Side-chain replacements in a nanobody against a response regulator receiver protein

The target is a response regulator receiver protein from Sphingobacteriaceae: MSQILVCDDEQEILDITRLILEDAGHQVIAVIDSGAVASLIEQEQPDVLLIDLWMPGLSGDQVVRQLRNNGSMRHIPIVVISASKEGKEIAYAAGADDFLEKPYDIDDLVAIVEKQLV

The starting nanobody, numbered sequentially along its chain, is: ELQLVESGGGLVQAGGSLTVSCAASGFPVSRARMGWSRQAPGKERELVAMIFKNGDTMYADTVEGRFTISRDNAKNTLYLQMNSLKPEDTAMYYCVAEVYLHRGRGVGARAYWGQGTQVTVSG

Predicted complex (target, then binder):
Amino acid sequence: MSQILVCDDEQEILDITRLILEDAGHQVIAVIDSGAVASLIEQEQPDVLLIDLWMPGLSGDQVVRQLRNNGSMRHIPIVVISASKEGKEIAYAAGADDFLEKPYDIDDLVAIVEKQLV
Amino acid sequence: ELQLVESGGGLVQAGGSLTVSCAASGFPVSRARMGWSRQAPGKERELVAMIFKNGDTMYADTVEGRFTISRDNAKNTLYLQMNSLKPEDTAMYYCVAEVYLHRGRGVGARAYWGQGTQVTVSG
Repeated sequence: MSQILVCDDEQEILDITRLILEDAGHQVIAVIDSGAVASLIEQEQPDVLLIDLWMPGLSGDQVVRQLRNNGSMRHIPIVVISASKEGKEIAYAAGADDFLEKPYDIDDLVAIVEKQLV
Repeated sequence: ELQLVESGGGLVQAGGSLTVSCAASGFPVSRARMGWSRQAPGKERELVAMIFKNGDTMYADTVEGRFTISRDNAKNTLYLQMNSLKPEDTAMYYCVAEVYLHRGRGVGARAYWGQGTQVTVSG
């Protein structure tokens, strides 16, 4: 059983994503505030971060850079989710391990998460 | 049909100001995450500014304090007011919207892009 931290500023998307991943057998921590991600990773030690790119406050790429510059957290697997393929370049430049384009199929979400768990 | 049409680009002197506009059709701008990206020749596309459904904003570090994103829900139009322009701001500026028009096949909104408007900052 793996623990997935999911960050998106839209509650409806967080609810749907949680249901999909919980149905696949994972525990999910859902967070709307991108500014809370680093502290939640330190506290909860999730196995994977799923993070949306376009968010108010800290954008997803800013969060990824923050984590990659923090020694204790810089190796967490990170999947960036974005509505556009142009977001892929931004995500990888920030240090993301993988990228998922919206809209996505349920099976693709589960597969990309499980890929990170090896 | 969903469309995003940018306008207002042009040539401006360094230190000057310019406003670019994005007229949206096919969806209300108040119900979308919208923003501006730019692409300078030979460079990757850069997200410049976003405005969210609740009115919150985000800016790239390179433009914060100089650029202001806004929208007019009645005109269904997004704006980028650019002040204190630098030659480095020279780029094609693209309007982008995340719109949930995809019915039943996937999770999340799809991004739609305009054709862009050229901003050139000289001197």

Every structure and binding outcome described here comes from computation, and none from experiment.

1. With V96M in CDR3 and the nearby E98L, predicted affinity decreases from that of the starting design, which remains the incumbent. Both original residues rest against target W54, and E98 also touches target A83 and forms a salt bridge with target K102. Leucine cannot keep that charge pair, a plausible cost, but the variant has no reliable bound structure to confirm it.

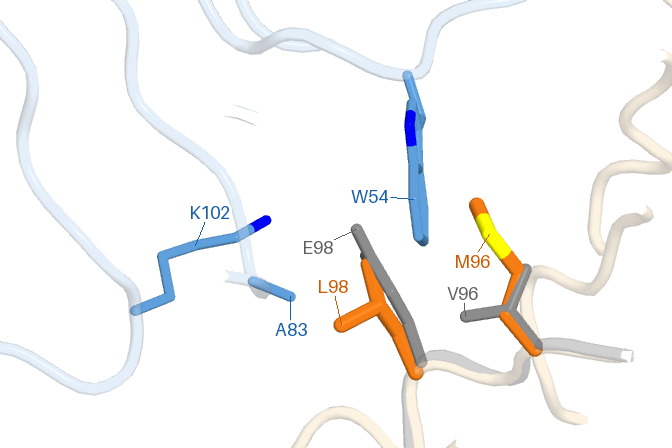
Binder E98L and V96M, overlaid on the incumbent's pose, with old side chains gray, new ones orange, and target W54, A83 and K102 blue. In every panel, a dashed line is a polar contact in that particular model; some don't hold up in repeat predictions, and the text doesn't count them.

2. The variant carrying M58Y in CDR2 and V107L in CDR3 is inferior by the score. In the incumbent, M58 lies against target S59, while V107 contacts target I16 and Y104 and shares a backbone hydrogen bond with the latter. Leucine is also hydrophobic but branches farther from the backbone, so shape may matter here. Neither new side chain can be placed with confidence.

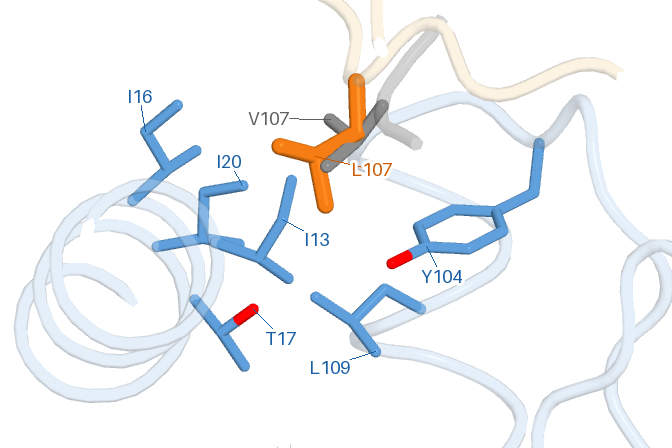
Binder V107L among target I13, I16, T17, I20, Y104 and L109.

3. Combining E98Y and V107N, both in CDR3, decreases predicted affinity sharply. Tyrosine removes the charge that pairs with target K102, and asparagine puts a polar amide where valine meets the nonpolar surfaces of target I16 and Y104. Either could be costly, and the uncertain model does not separate them.

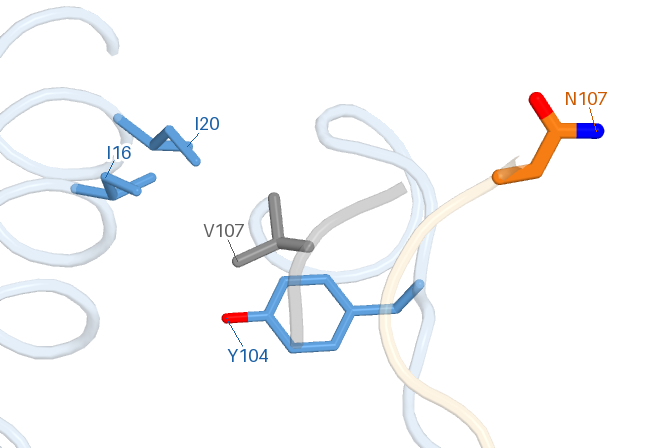
Binder V107N, overlaid on the incumbent's pose, beside target I16, I20 and Y104.

4. F52L in CDR2, together with E98F in CDR3, gives a variant that is far inferior by the score. The ring of binder F52 spans target W54, M55 and P56, a surface that leucine would probably cover less fully. Phenylalanine at binder position 98 again forfeits the salt bridge to target K102. No dependable pose emerges, so both explanations are inferences.

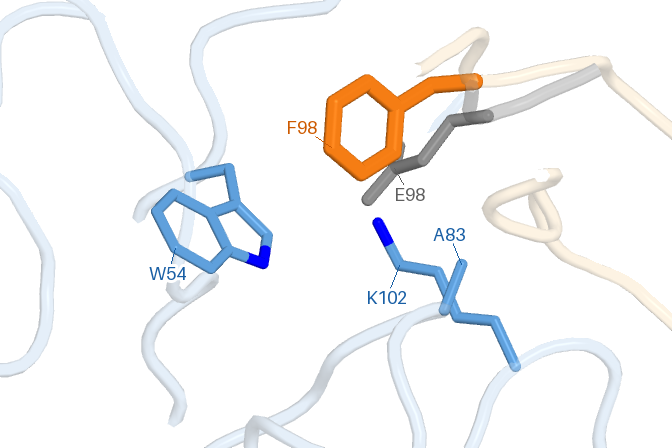
Binder E98F with target W54, A83 and K102.

5. Predicted affinity decreases when CDR3 receives H102L and V107L. Binder H102 has no persistent target contact to lose, whereas V107 sits against target I16 and Y104. Leucine at 107 has now appeared in two inferior variants, which casts suspicion on it, although it is never tested alone and its contacts remain unresolved.

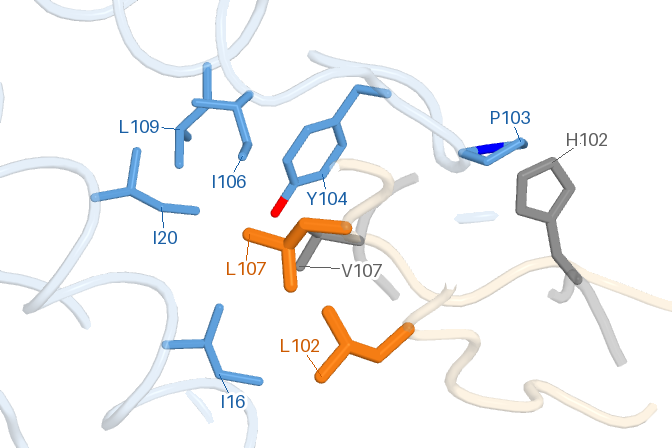
Binder V107L and H102L with target I16, I20, P103, Y104, I106 and L109.

6. The CDR3 pair R105Y and G108M is inferior by the score. Binder R105 makes no stable contact in the incumbent, and G108 only grazes target I13, K102 and P103. A glycine so near the target may leave little room for a side chain, or may permit a turn that methionine resists. The variant's placement is too uncertain to show either.

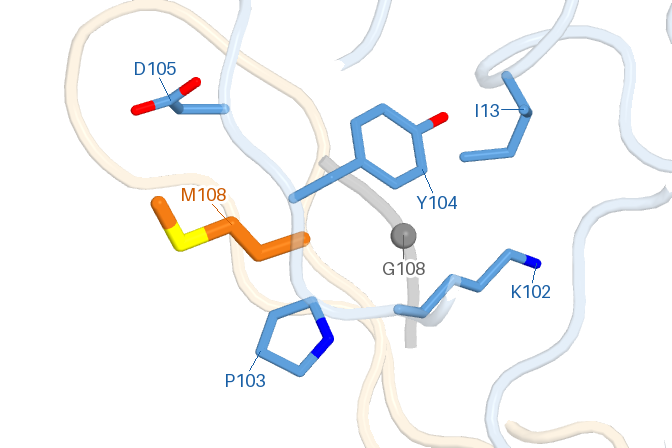
Binder G108M near target I13, K102, P103, Y104 and D105.

7. A109V and R110Y, adjacent in CDR3, decrease predicted affinity. Binder A109 brushes target A83, K102 and P103, and R110 leans on that same proline. A branched valine and a rigid aromatic ring may fit this stretch less easily than a methyl group and a flexible chain, though the new contacts cannot be assigned.

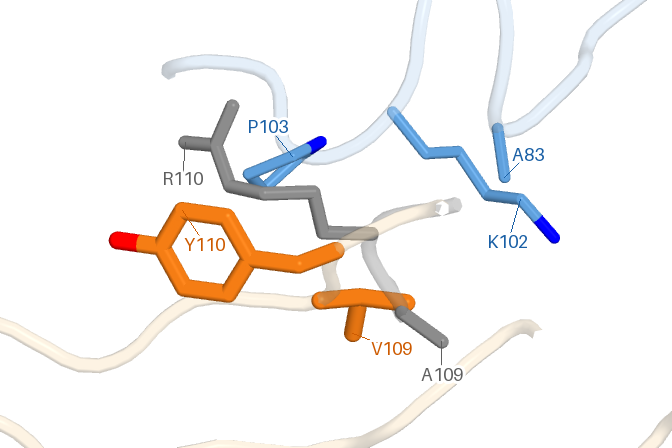
Binder A109V and R110Y, overlaid on the incumbent's pose, with target A83, K102 and P103.

8. With F52W and K53E in CDR2, the variant is inferior by the score. Binder K53 forms a salt bridge with target E10, so glutamate would be expected to turn attraction into repulsion. Tryptophan also enlarges the ring that covers target W54, M55 and P56. Without a trustworthy pose, the effects of charge and bulk cannot be told apart.

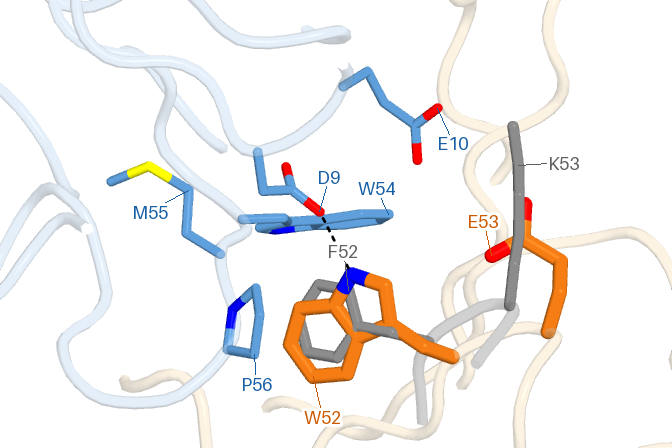
Binder F52W and K53E with target D9, E10, W54, M55 and P56.

9. Introducing F52V in CDR2 and G108T in CDR3 decreases predicted affinity. Valine probably cannot reach across target W54, M55 and P56 as phenylalanine does, and threonine adds bulk where glycine skirts target I13, K102 and P103. This reading rests on the incumbent, because the variant does not settle into a clear binding mode.

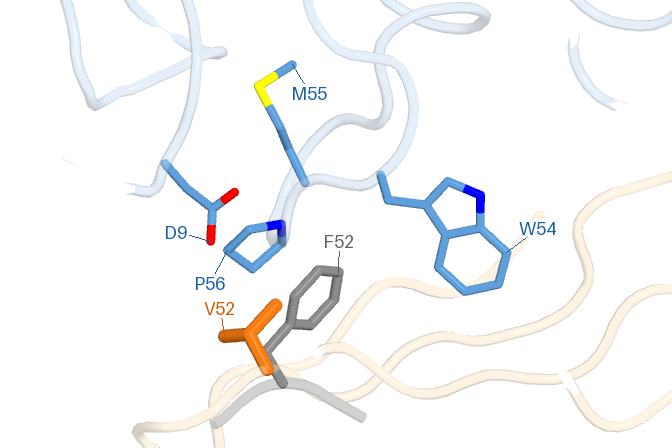
Binder F52V beside target D9, W54, M55 and P56.

10. The CDR2 replacements K53R and M58G yield a variant inferior by the score, and the starting design stays the incumbent. Arginine keeps the positive charge that pairs with target E10 but alters its geometry. Glycine removes the side chain lying on target S59 and may loosen the backbone. The modelled complex is too doubtful to indicate which matters.

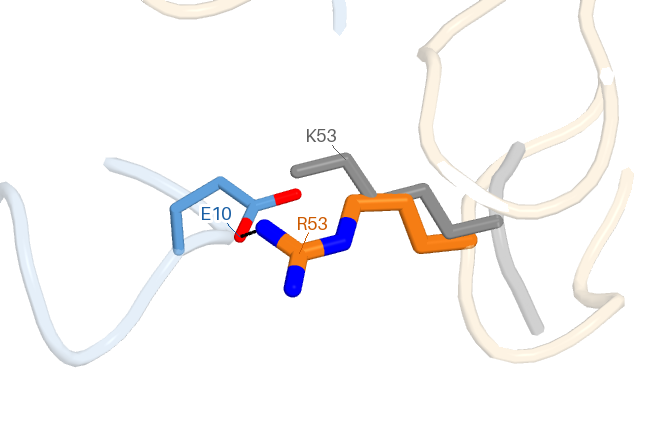
Binder K53R with target E10.

11. R33N in CDR1 with A109E in CDR3 leaves predicted affinity essentially unchanged, and the incumbent is retained. Binder R33 forms salt bridges with target D8, D9, E10 and D52 and a hydrogen bond to the target W54 backbone, whereas asparagine makes only a hydrogen bond to D9. The new binder E109 pairs with target K102 as binder E98 loses that bridge, but it also lies near the target's acidic D8, D9 and D52. Binder Y100 gains contact with target E12. Compensation is possible, but the contacts do not fully explain why so much lost pairing costs so little.

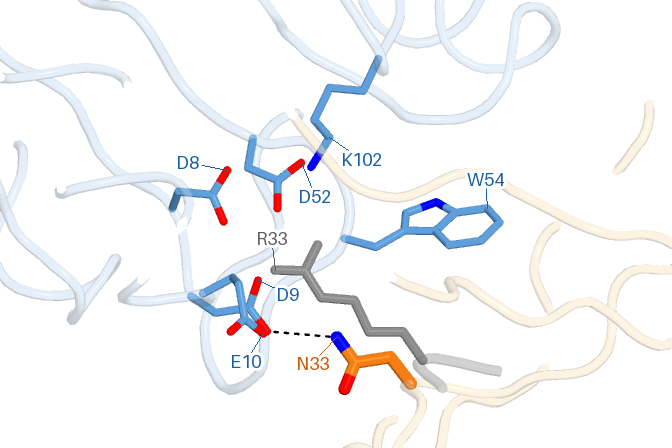
Binder R33N among target D8, D9, E10, D52, W54 and K102.

12. R33K in CDR1 with V107I in CDR3 increases predicted affinity greatly, and this variant becomes the incumbent. Lysine keeps the bridges to target D9, E10 and D52 and the bond to the W54 backbone, giving up D8. Isoleucine keeps the packing and backbone bond with target Y104, though contact with target I16 is absent in this model. These contacts do not account for so large a gain. Isoleucine may suit the site by retaining valine's branching near the backbone while adding nonpolar surface, but neither replacement can be credited alone.

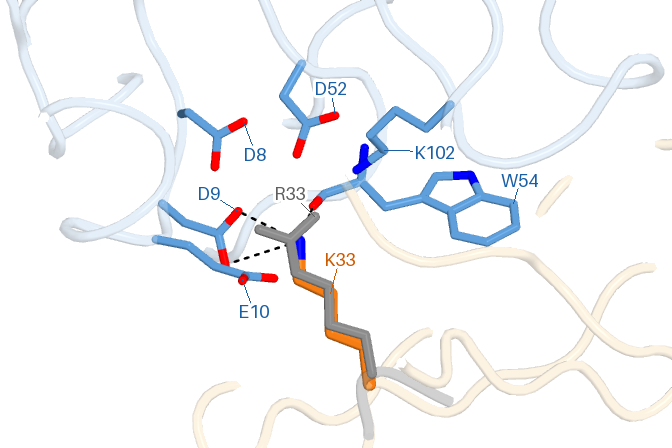
Binder R33K among target D8, D9, E10, D52, W54 and K102.

13. Against the new incumbent, M50W and M58Y in CDR2 are far inferior by the score. Binder M50 contacts target W54, and M58 contacts target S59. Flexible methionines can adapt to a surface in ways that large rings cannot, so crowding is a reasonable guess, although no reliable structure supports it.

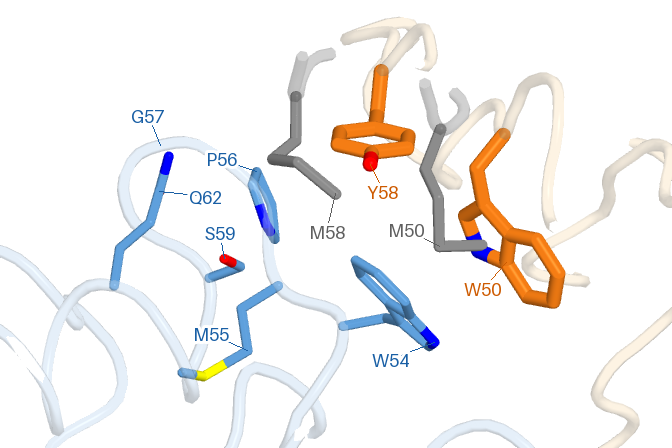
Binder M58Y and M50W with target W54, M55, P56, G57, S59 and Q62.

14. T57M in CDR2 and I107W in CDR3 bring a large decrease in predicted affinity. Binder T57 has only glancing contact with target P56 and G57, while I107 holds target Y104 through both packing and a backbone bond. An indole may be too large to preserve that arrangement. The variant's pose is unresolved, and a contribution from methionine cannot be excluded.

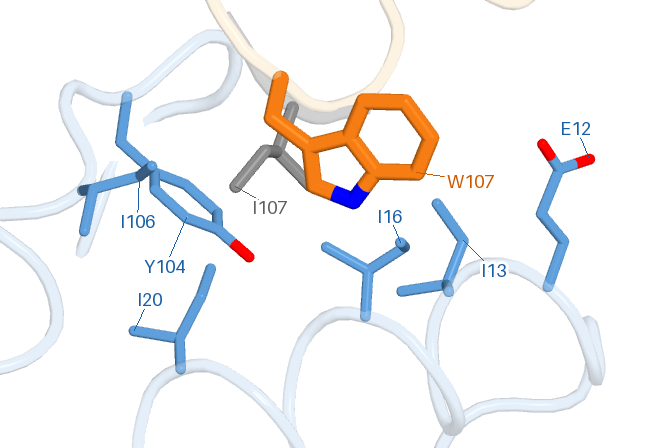
Binder I107W among target E12, I13, I16, I20, Y104 and I106.

15. The variant with G108F and R110V in CDR3 is markedly inferior by the score. Phenylalanine adds a ring where glycine lies near target I13, K102 and P103, and valine shortens the side chain resting on P103. The new contacts are unknown, but methionine, threonine and phenylalanine at binder position 108 all accompany losses, which suggests a preference for glycine.

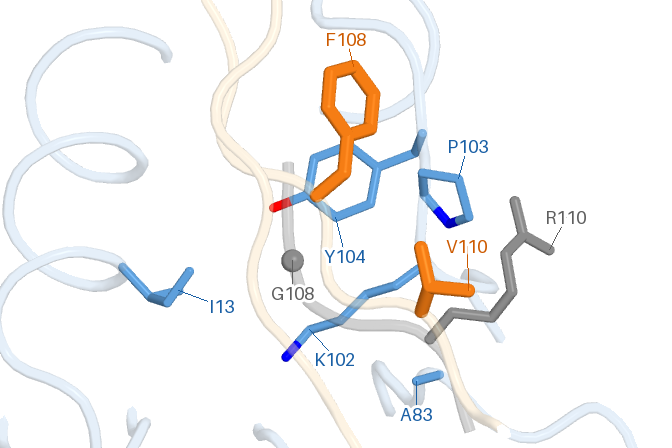
Binder G108F and R110V with target I13, A83, K102, P103 and Y104.

16. The variant with Y100L and G106T in CDR3 is superior by the score, and both replacements are carried forward. Leucine gives up tyrosine's hydrogen bond to target E10 but still lies against that residue and now reaches target I13. Threonine settles on target P103, which glycine only skimmed. Elsewhere, binder H102 gains packing and a hydrogen bond with target E12, and target E10 gains packing from binder K53 while losing its bridge to binder K33. The added contacts plausibly outweigh the lost polar bonds.

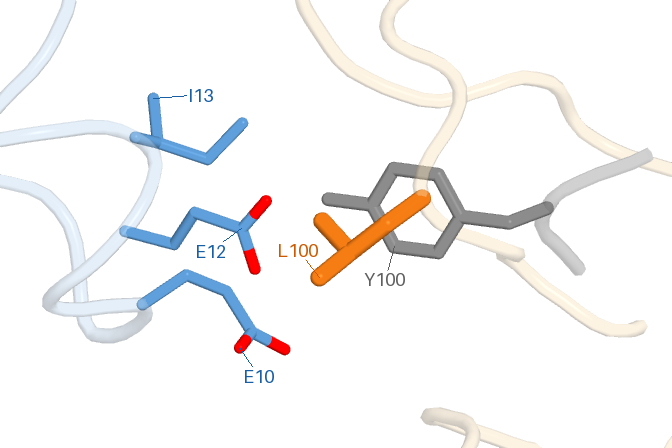
Binder Y100L beside target E10, E12 and I13.

17. With F52H in CDR2 and V96A in CDR3, predicted affinity decreases steeply. Histidine keeps contact with target P56 and gains packing and a hydrogen bond with target D9, but it leaves target W54 and M55. Alanine still touches W54, with a smaller side chain. Binder K33 and M50 pick up packing nearby, while binder R110 loses target P103. Poorer nonpolar coverage of W54 is a likely cause, apparently not offset by the new hydrogen bond.

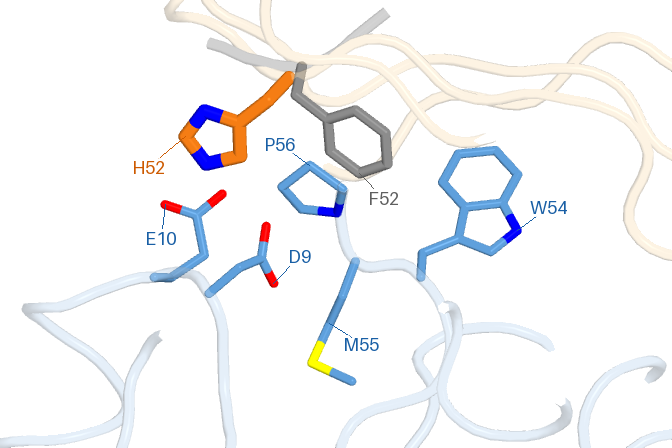
Binder F52H with target D9, E10, W54, M55 and P56.

18. With R31K in CDR1 and L101W in CDR3, predicted affinity increases, and the variant becomes the incumbent. Neither residue at binder position 31 holds a steady target contact. Tryptophan rests on target P103 as leucine did, and its broad face may suit the proline ring better. Binder T106 gains contact with target Y104 and binder A109 with target K102, while binder H102 loses its packing on target E12. L101W is the likelier contributor, though it is not isolated.

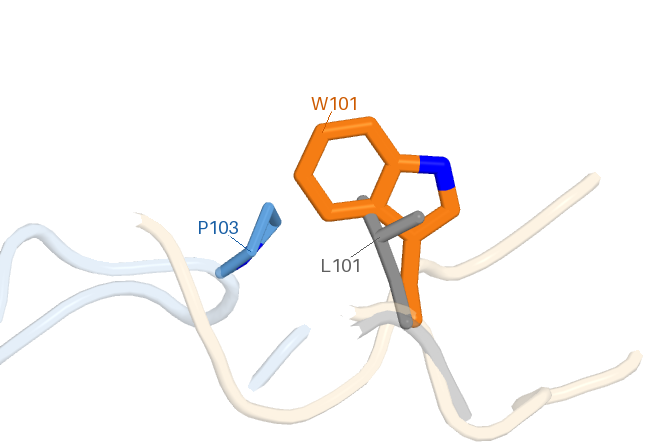
Binder L101W with target P103.

This last incumbent is the best design overall and is far superior to the start by the score, with a confidently modelled interface. It carries R31K, R33K, Y100L, L101W, G106T and V107I: ELQLVESGGGLVQAGGSLTVSCAASGFPVSKAKMGWSRQAPGKERELVAMIFKNGDTMYADTVEGRFTISRDNAKNTLYLQMNSLKPEDTAMYYCVAEVLWHRGRTIGARAYWGQGTQVTVSG

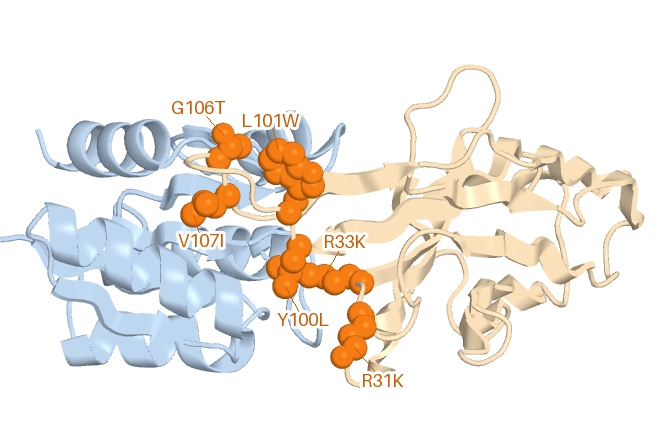
The whole final complex, with the target pale blue, the binder pale orange, and side chains that differ from the start as orange spheres.

The predictions favor a binder that surrounds target W54 with nonpolar side chains, here L47, M50, F52 and V96, with phenylalanine at 52 extending over target M55 and P56. They also favor complementary charges beside this patch: binder K33 toward target D9 and D52, binder K53 toward target E10, and binder E98 toward target K102. The charge at 33 may not be indispensable, since asparagine is tolerated there alongside A109E.

In CDR3, the predictions favor close packing along the target's surface. Binder I107, a branched aliphatic residue, meets target I16, I20 and Y104 in the final model and bonds to the Y104 backbone. Binder L100 reaches target I13, binder W101, T106 and R110 gather around target P103, and binder R105 bonds to the target I106 backbone and pairs with target D107.

The predictions disfavor replacing binder F52, putting hydrophobic or aromatic residues at 98, reversing the charge at 53, adding a side chain at 108, placing large rings at 50 and 58, and using leucine, asparagine or tryptophan at 107. Because every variant carries two replacements, each of these preferences is an inference from paired changes.